# Mutating an antibody Fv against a biotin carboxyl carrier protein

The binder covered a surface with two parts: a proline-containing loop with acidic and polar side chains, and neighbouring strands whose hydrophobic residues were flanked by charged ones. This surface belonged to the biotin carboxyl carrier protein of acetyl-CoA carboxylase from Actinomycetota. All structures and binding effects described here were computed, not measured.

Target sequence: MSTMNAQLPGVFYRRPSPEQDPFIEEGGTVEPGQLVALIEVMKTFNEVKADRSGTISKFLLNEGDEVEAGQGIVEVDEA

Starting Fv: VH: QVQLQESGPGLVAPSQSLSITCTVSGFSFTSYYVNWVRQPPGKGLEWLGMIDYDGDTYYNSALKSRLSISKDNSKSQVFLKMNSLHTDDTARYYCARSDLIRIDYWGQGTTVTVSS VL: DIVLTQSPASLSASVGETVTITCRASGNIGSFLAWYQQKQGKSPQLLVYYASKLADGVPSRFSGSGSGTQYSLKINSLQPDDFGSYYCQHSLSALYTFGGGTKLEIK

Predicted starting complex, target first:
């Protein structure tokens, strides 16, 4: 179990809209490079991509939450 | 069922203002953005602006001084106003729904002709 | 502002051919690129978003690819219904831009 941290401060999004499915579900598997979330910084979207293989166990933030650089955003059960 | 429908004046004189209403159904303004896009006859698509679900607005930088977008959540309507019309503003005007990564539903569009 | 340059501006092809349309961005837009199809007299319709994801109901003969500044839409085995105009669009920021379009005509 490890935590992925935000590299940028901004507004966190795990889905394209509140009525849409998340980019990846809790319990979903990820590989490096796979999209996990977006962070909006100054009106520009930044991709948050998995940097490790594993299973997403828990998102630590929700839509519209503010995030700080270095803050934990998702817990991953590494493969 | 997601629907968007534009309603506009048809014909407008130069130097006047254009007002178009987009009436939506099948989705919440708290979950999606609404965009305005126009297409002059025989030409490509030009993004005009959008309003997000918090009511913040964003505009094409070349047209920003002439544009105003607003919405009325209780009536499920989004409004486009464009001032100081030129004949070059003759186009089909669309409203379209988007989320953070795509424009997924478009209205039929309404044609506006700017002519004396 | 990000400028999207599509090529070719127009293309003639026969039913059954495979064609590729390209979109070049003036700056890195990651995977924040979508493709739209517009048949004459109709509203645009979403084909591809996030560079390579097909919209619901879009046939698998359509595929998108690319990242950074170079993107392609590929249409395998053209059908009569595929003729029309195609546009790319970026969503990197709240200031969207469309490409100039590609008109696909029957040969």
């Amino acid at each position: 179990m490890s935590t992925m941290n935000a590299q940028l401060p901004g507004v966190f999004y795990r889905r394209p809209s509140p009525e849409q499915d998340p980019f990846i579900e809790e319990g979903g598997t990820v590989e490096p490079g796979q999209l996990v979330a977006l962070i909006e910084v100054m009106k520009t979207f930044n991709e948050v991509k998995a940097d490790r293989s594993g299973t997403i166990s828990k998102f630590l933030l929700n839509e519209g939450d503010e995030v700080e650089a270095g803050q934990g955003i998702v817990e991953v059960d590494e493969a | 069922q997601v629907q968007l429908q534009e309603s506009g004046p048809g014909l407008v004189a130069p130097s006047q203002s254009l007002s178009i209403t987009c009436t939506v159904s099948g989705f919440s303004f708290t979950s999606y953005y609404v965009n305005w896009v126009r297409q002059p006859p025989g030409k490509g698509l030009e993004w005009l602006g959008m309003i997000d679900y918090d009511g913040d607005t964003y505009y094409n930088s070349a047209l920003k001084s002439r544009l105003s977008i607003s919405k009325d959540n209780s009536k499920s309507q989004v409004f486009l106003k464009m001032n100081s019309l030129h004949t070059d503003d003759t186009a089909r005007y669309y409203c379209a729904r988007s989320d953070l990564i795509r424009i997924d539903y478009w209205g039929q569009g309404t044609t506006v002709t700017v002519s004396s | 502002d990000i400028v999207l340059t599509q090529s070719p501006a127009s293309l003639s092809a026969s039913v059954g051919e495979t064609v590729t349309i390209t979109c070049r961005a003036s700056g890195n837009i990651g995977s924040f690129l979508a493709w739209y199809q517009q048949k004459q007299g109709k509203s645009p319709q979403l084909l591809v978003y996030y560079a390579s994801k097909l919209a619901d109901g879009v046939p698998s003969r359509f595929s998108g690819s690319g990242s950074g500044t170079q993107y392609s839409l590929k249409i395998n085995s053209l059908q009569p219904d595929d003729f029309g105009s195609y546009y790319c669009q970026h969503s990197l920021s709240a200031l969207y831009t469309f490409g100039g379009g590609t008109k696909l005509e029957i040969k």

Numbering runs sequentially along each chain and follows no antibody scheme. Binder residues carry the prefix VH or VL, and residues without one belong to the target.

In the starting model, VH S31, VH Y32 and CDR-H3 met the target loop from P16 to Q20. VH L100 bridged loop and strands, touching Y13, P16, L38 and F45. VL F32, VL Y50 and VL L92 lay over the strands around F45 and E47, while VH Y58 rested against K43.

## 1. VL Y50→N

With VL Y50→N in CDR-L2, predicted binding was far weaker. The tyrosine had packed against L35 and E47 and hydrogen-bonded to E47. Asparagine is polar too, but probably lacked the reach and packing surface. The variant could not be placed reliably on the target, so its contacts were unknown, and the tyrosine stayed.

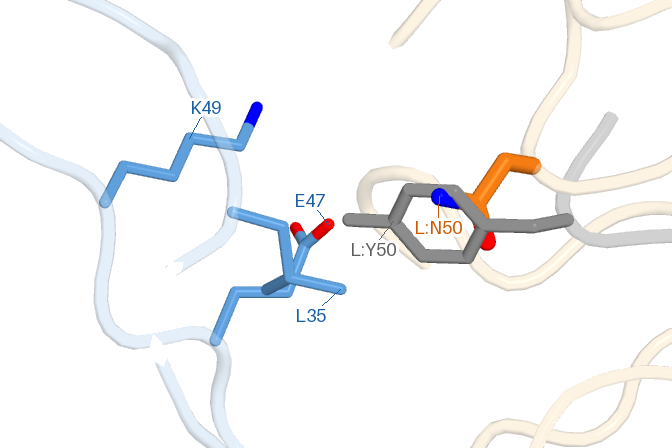
VL Y50→N beside target L35, E47 and K49, with the old side chain in gray, the new one in orange and target residues in blue. In every panel, a dashed line is a polar contact in that particular model; the text counts only contacts that most of the models share.

## 2. VH S31→L

The CDR-H1 variant VH S31→L was predicted to bind worse and was dropped. Leucine still touched P18 and E19 but could not form serine's hydrogen bond to E19. VH Y32 gained hydrogen bonds to S17 and E19, apparently without making up the difference. A small hydroxyl seemed to suit this acidic spot better than a hydrocarbon.

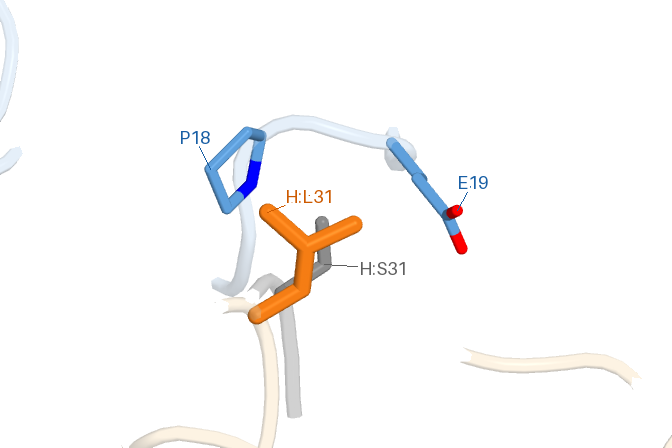
VH S31→L shown with target P18 and E19.

## 3. VH D99→V

VH D99→V in CDR-H3 gave a predicted loss. Aspartate had rested against P16, whereas valine met S17 and P18 as the binder shifted. Salt bridges appeared from VH D52 to K43 and from VH R97 to E19, and VH Y32 hydrogen-bonded to E19, but VH S31 lost its hold on P18 and E19. Aspartate, which may have helped to position the loops, was retained.

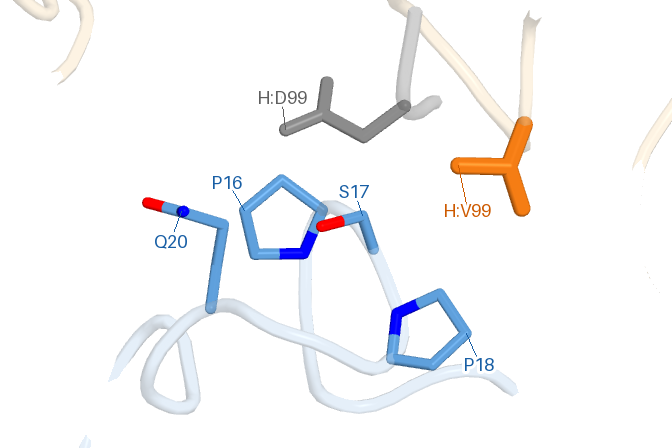
VH D99→V with target P16, S17, P18 and Q20.

## 4. VH R97→M

VH R97→M, at the base of CDR-H3, was far inferior by the score and was discarded. Arginine had only grazed Q20, and methionine made no lasting target contact. VH Y32 stopped packing against E19, while VH D99 gained a hydrogen bond to Q20. These small changes did not explain so large a loss; the arginine may have supported the loop's shape.

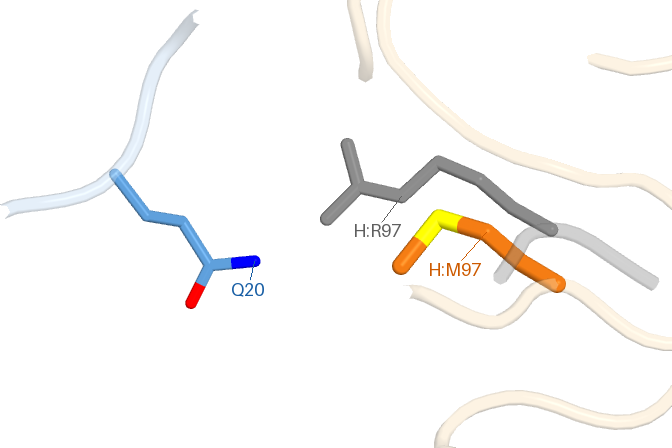
VH R97→M and target Q20.

## 5. VH R102→A and VL Y50→M

Predicted binding was weaker when VH R102→A in CDR-H3 was paired with VL Y50→M. Alanine gave up arginine's hydrogen bond to Q20. Methionine still touched E47 but lost both the hydrogen bond to it and the contact with L35. VH I101 now reached F23, and VL S31 hydrogen-bonded to E47. Either mutation could have caused the loss, and neither was kept.

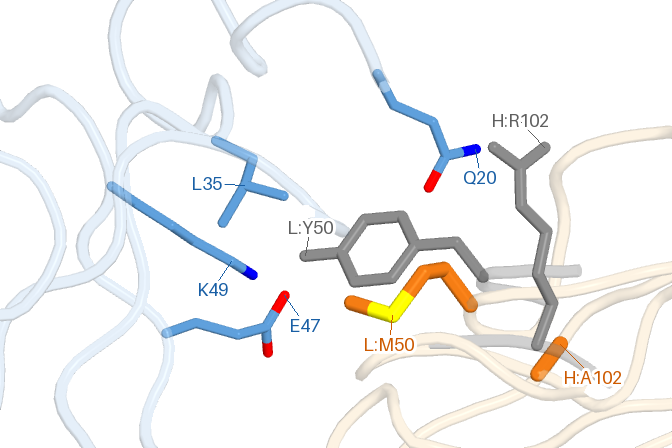
VL Y50→M and VH R102→A with target Q20, L35, E47 and K49.

## 6. VL F32→V

A large predicted loss followed VL F32→V in CDR-L1. Phenylalanine had covered L38, F45 and E47, and with valine no dependable model of the complex emerged. A short, β-branched side chain plausibly could not reach this patch. The starting Fv remained the best design so far.

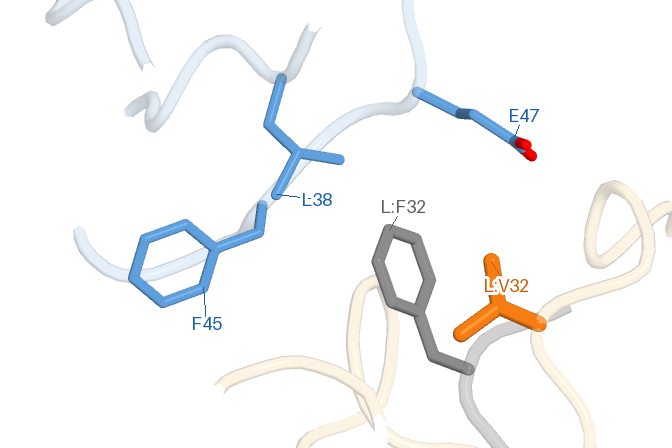
VL F32→V with target L38, F45 and E47.

## 7. VH I101→L and VL A94→I

The variant combining VH I101→L in CDR-H3 with VL A94→I in CDR-L3 was predicted to bind better. VH L101 packed against F23, where the isoleucine had touched P16. VL A94 had scarcely reached K43, but VL I94 packed against K43 and F45 and formed a backbone-to-backbone hydrogen bond with K43. VH D99 also gained a hydrogen bond to Q20.

Fitting aliphatic side chains against the target's aromatic rings probably helped, although the two contributions could not be separated. This variant became the best design so far.

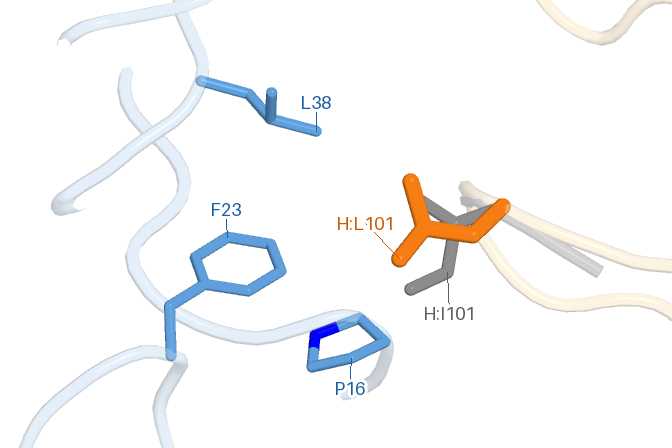
VH I101→L with target P16, F23 and L38.

## 8. VL S93→T

Adding VL S93→T in CDR-L3 produced a predicted gain and was carried forward. Serine had only brushed K43, T44 and F45, whereas threonine settled against T44. Its extra methyl group likely supplied packing surface while preserving the hydroxyl.

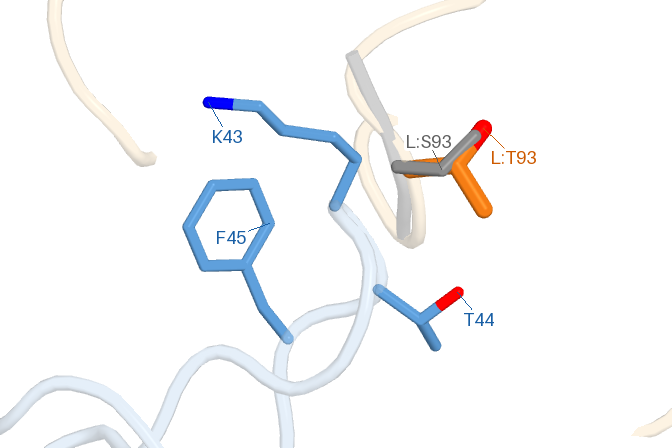
VL S93→T alongside target K43, T44 and F45.

## 9. VL L92→I

VL L92→I, in the same loop, left predicted binding about unchanged. Isoleucine lost leucine's packing against T44 but preserved the main-chain hydrogen bond with F45. This suggested that the backbone mattered more here than the exact side-chain shape. Leucine stayed.

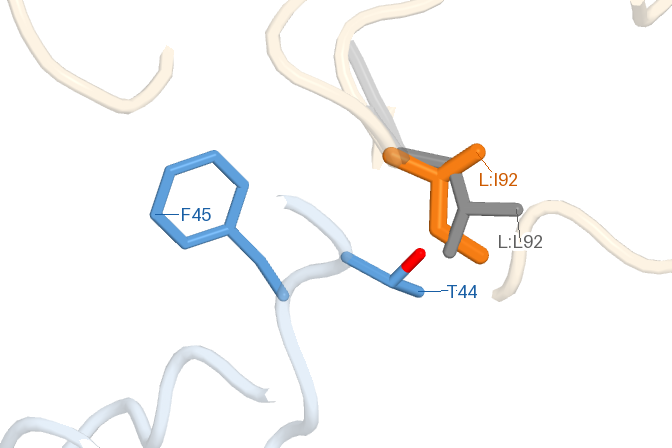
VL L92→I with target T44 and F45.

## 10. VL G30→H

The CDR-L1 variant VL G30→H was inferior by the score to the best design so far. Histidine, like glycine, made only glancing contact with E47, and VH Y53 gained packing against P18. The contacts did not account for the loss. Glycine, which was retained, may have permitted a backbone conformation less accessible to other residues.

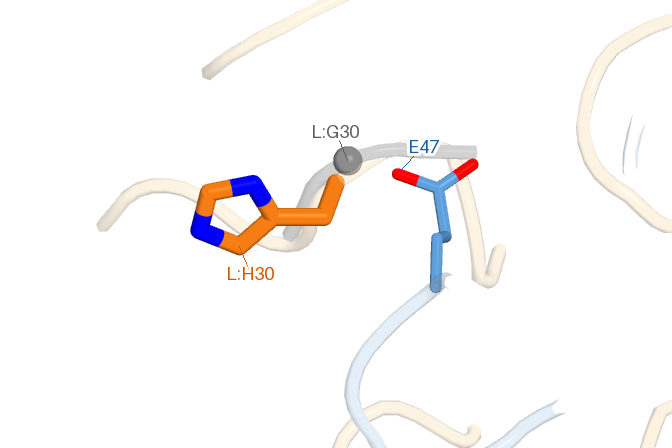
VL G30→H and target E47.

## 11. VH L100→F and VL Y50→H

Together, VH L100→F in CDR-H3 and VL Y50→H made predicted binding weaker. Phenylalanine kept leucine's contacts with Y13, P16, L38 and F45, along with the backbone hydrogen bond to P16. Histidine still touched L35 and hydrogen-bonded to E47 but no longer packed against E47. That lost packing, or crowding by the phenylalanine, could have been responsible. Both mutations were dropped.

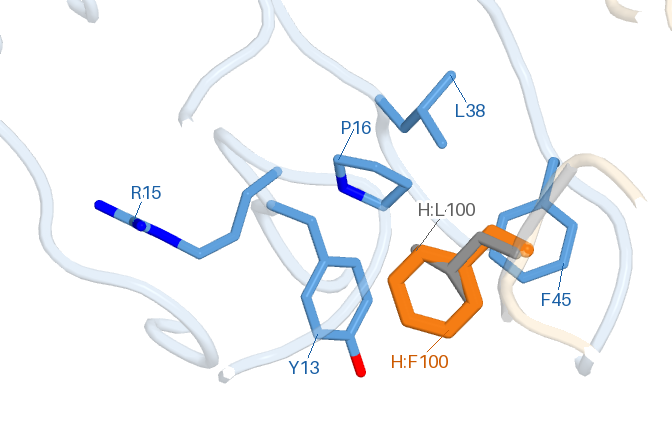
VH L100→F among target Y13, R15, P16, L38 and F45.

## 12. VL F32→L

Predicted binding was stronger with VL F32→L, which joined the best design so far. Leucine gave up L38 but held F45 and E47. Next door, VL S31 gained a backbone hydrogen bond to E47. Farther away, VH Y53 packed against P18, and the contact of VH L101 with F23 appeared again.

Leucine may have let CDR-L1 settle closer while retaining reach that valine lacked, although valine had been tried in an earlier design.

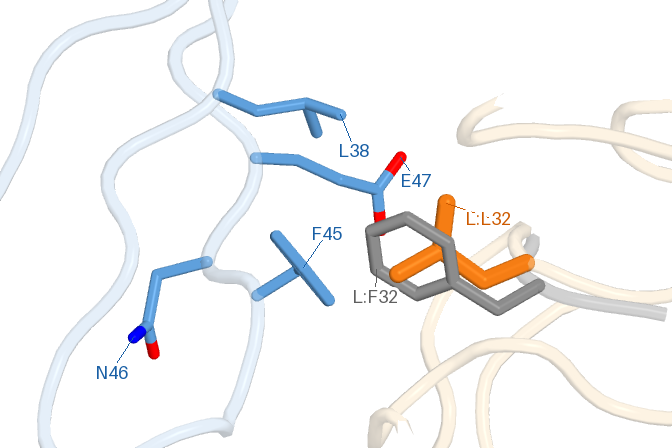
VL F32→L with target L38, F45, N46 and E47.

## 13. VL Y50→F and VL L92→F

The variant carrying VL Y50→F and VL L92→F was predicted to bind about equally well and was not adopted. VL F50 packed against L35 and E47 but had no hydroxyl for the hydrogen bond. VL F92 kept the T44 contact and backbone bond to F45, and added packing against F45. Elsewhere, VL S31 gained a hydrogen bond to E47 and VH L101 touched P16, while VL T93 lost T44. Either the hydroxyl was dispensable or gains offset its removal.

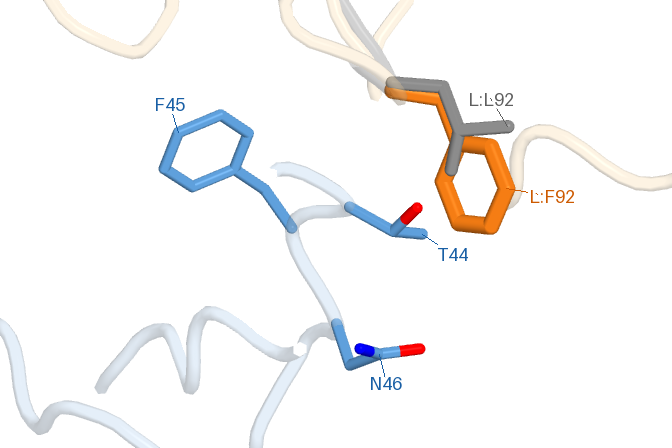
VL L92→F with target T44, F45 and N46.

## 14. VH Y32→R and VL Y50→F

Pairing VH Y32→R in CDR-H1 with VL Y50→F brought a large predicted loss, and neither was kept. VH Y32 had packed against S17 and Q20 and hydrogen-bonded to Q20. Arginine still touched Q20 but bonded to S17 instead. VH S31 traded its hydrogen bond to E19 for a backbone one to S17, and VH R102 lost its bond to Q20. VL F50 again packed against L35 and E47 without a hydrogen bond.

Since variant 13 had tolerated VL F50, disruption around Q20 was the likelier cause, though the arginine was never tried alone.

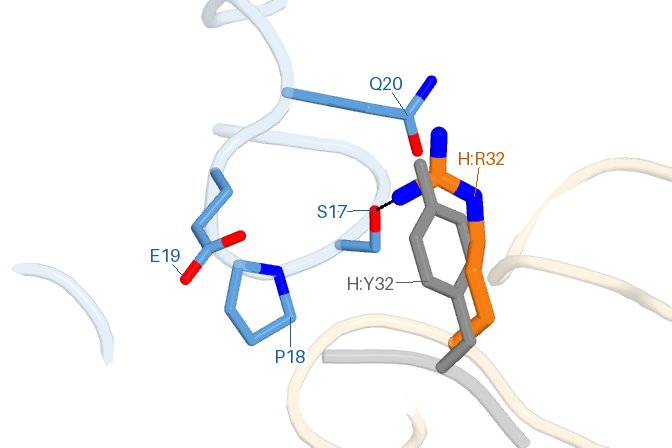
VH Y32→R with target S17, P18, E19 and Q20.

## 15. VL G30→S

With VL G30→S, the Fv was predicted to bind far worse, so glycine stayed. Serine packed against E47, but VL S31 lost its backbone hydrogen bond to that residue and VL L32 lost its packing there. Even a small side chain apparently disturbed how CDR-L1 met the glutamate.

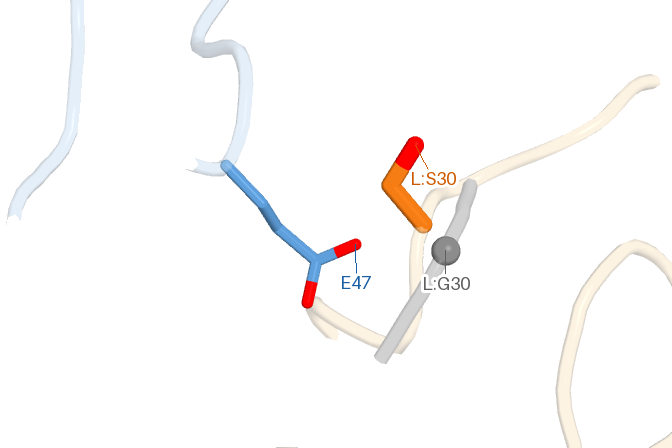
VL G30→S next to target E47.

## 16. VL G30→L and VL T93→S

VL G30→L combined with the reversion VL T93→S was far inferior by the score and was set aside. Glycine had lain at the fringe of E47 and threonine against T44, but the new complex was too uncertain to assign contacts. Variants 8, 10 and 15 suggested that both mutations could have contributed.

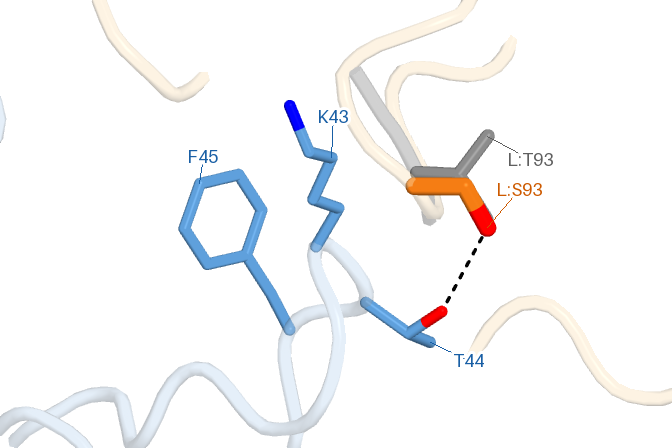
VL T93→S with target K43, T44 and F45.

## The resulting design and what the target favored

The best design overall was variant 12, which carried VH I101→L, VL F32→L, VL S93→T and VL A94→I. Its predicted binding was far stronger than that of the starting Fv, and its interface was modelled with confidence.

Final Fv: VH: QVQLQESGPGLVAPSQSLSITCTVSGFSFTSYYVNWVRQPPGKGLEWLGMIDYDGDTYYNSALKSRLSISKDNSKSQVFLKMNSLHTDDTARYYCARSDLLRIDYWGQGTTVTVSS VL: DIVLTQSPASLSASVGETVTITCRASGNIGSLLAWYQQKQGKSPQLLVYYASKLADGVPSRFSGSGSGTQYSLKINSLQPDDFGSYYCQHSLTILYTFGGGTKLEIK

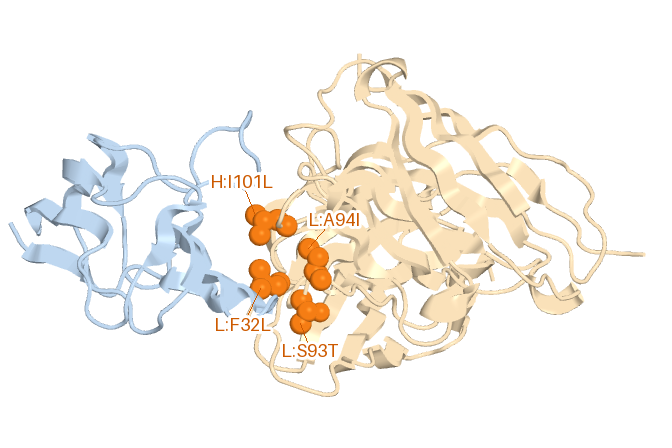
The whole final complex, with the target in pale blue, the binder in pale orange and side chains that differ from the start as orange spheres.

On the hydrophobic surface, the predictions favored medium-sized aliphatic side chains: VH L100 among Y13, P16, L38 and F45, VL L32 against F45, and the jointly introduced VH L101 and VL I94 at F23 and F45. VL T93 added packing against T44. Backbone hydrogen bonds tied VH L100 to P16, VL I94 to K43 and VL L92 to F45, with some side-chain freedom at that last position.

At the polar edges, they favored a small hydroxyl at VH S31 for E19, and VH Y32, VH D99 and VH R102 around Q20. Near L35 and E47 they favored an aromatic ring at VL Y50, where phenylalanine was tolerated in one pairing.

The predictions argued against any of the side chains tried in place of VL G30, valine at VL position 32, asparagine at VL position 50, and hydrophobic replacements for VH S31, VH R97 or VH D99. VL G30 and VH R97 hardly met the target, yet replacing them caused some of the largest predicted losses.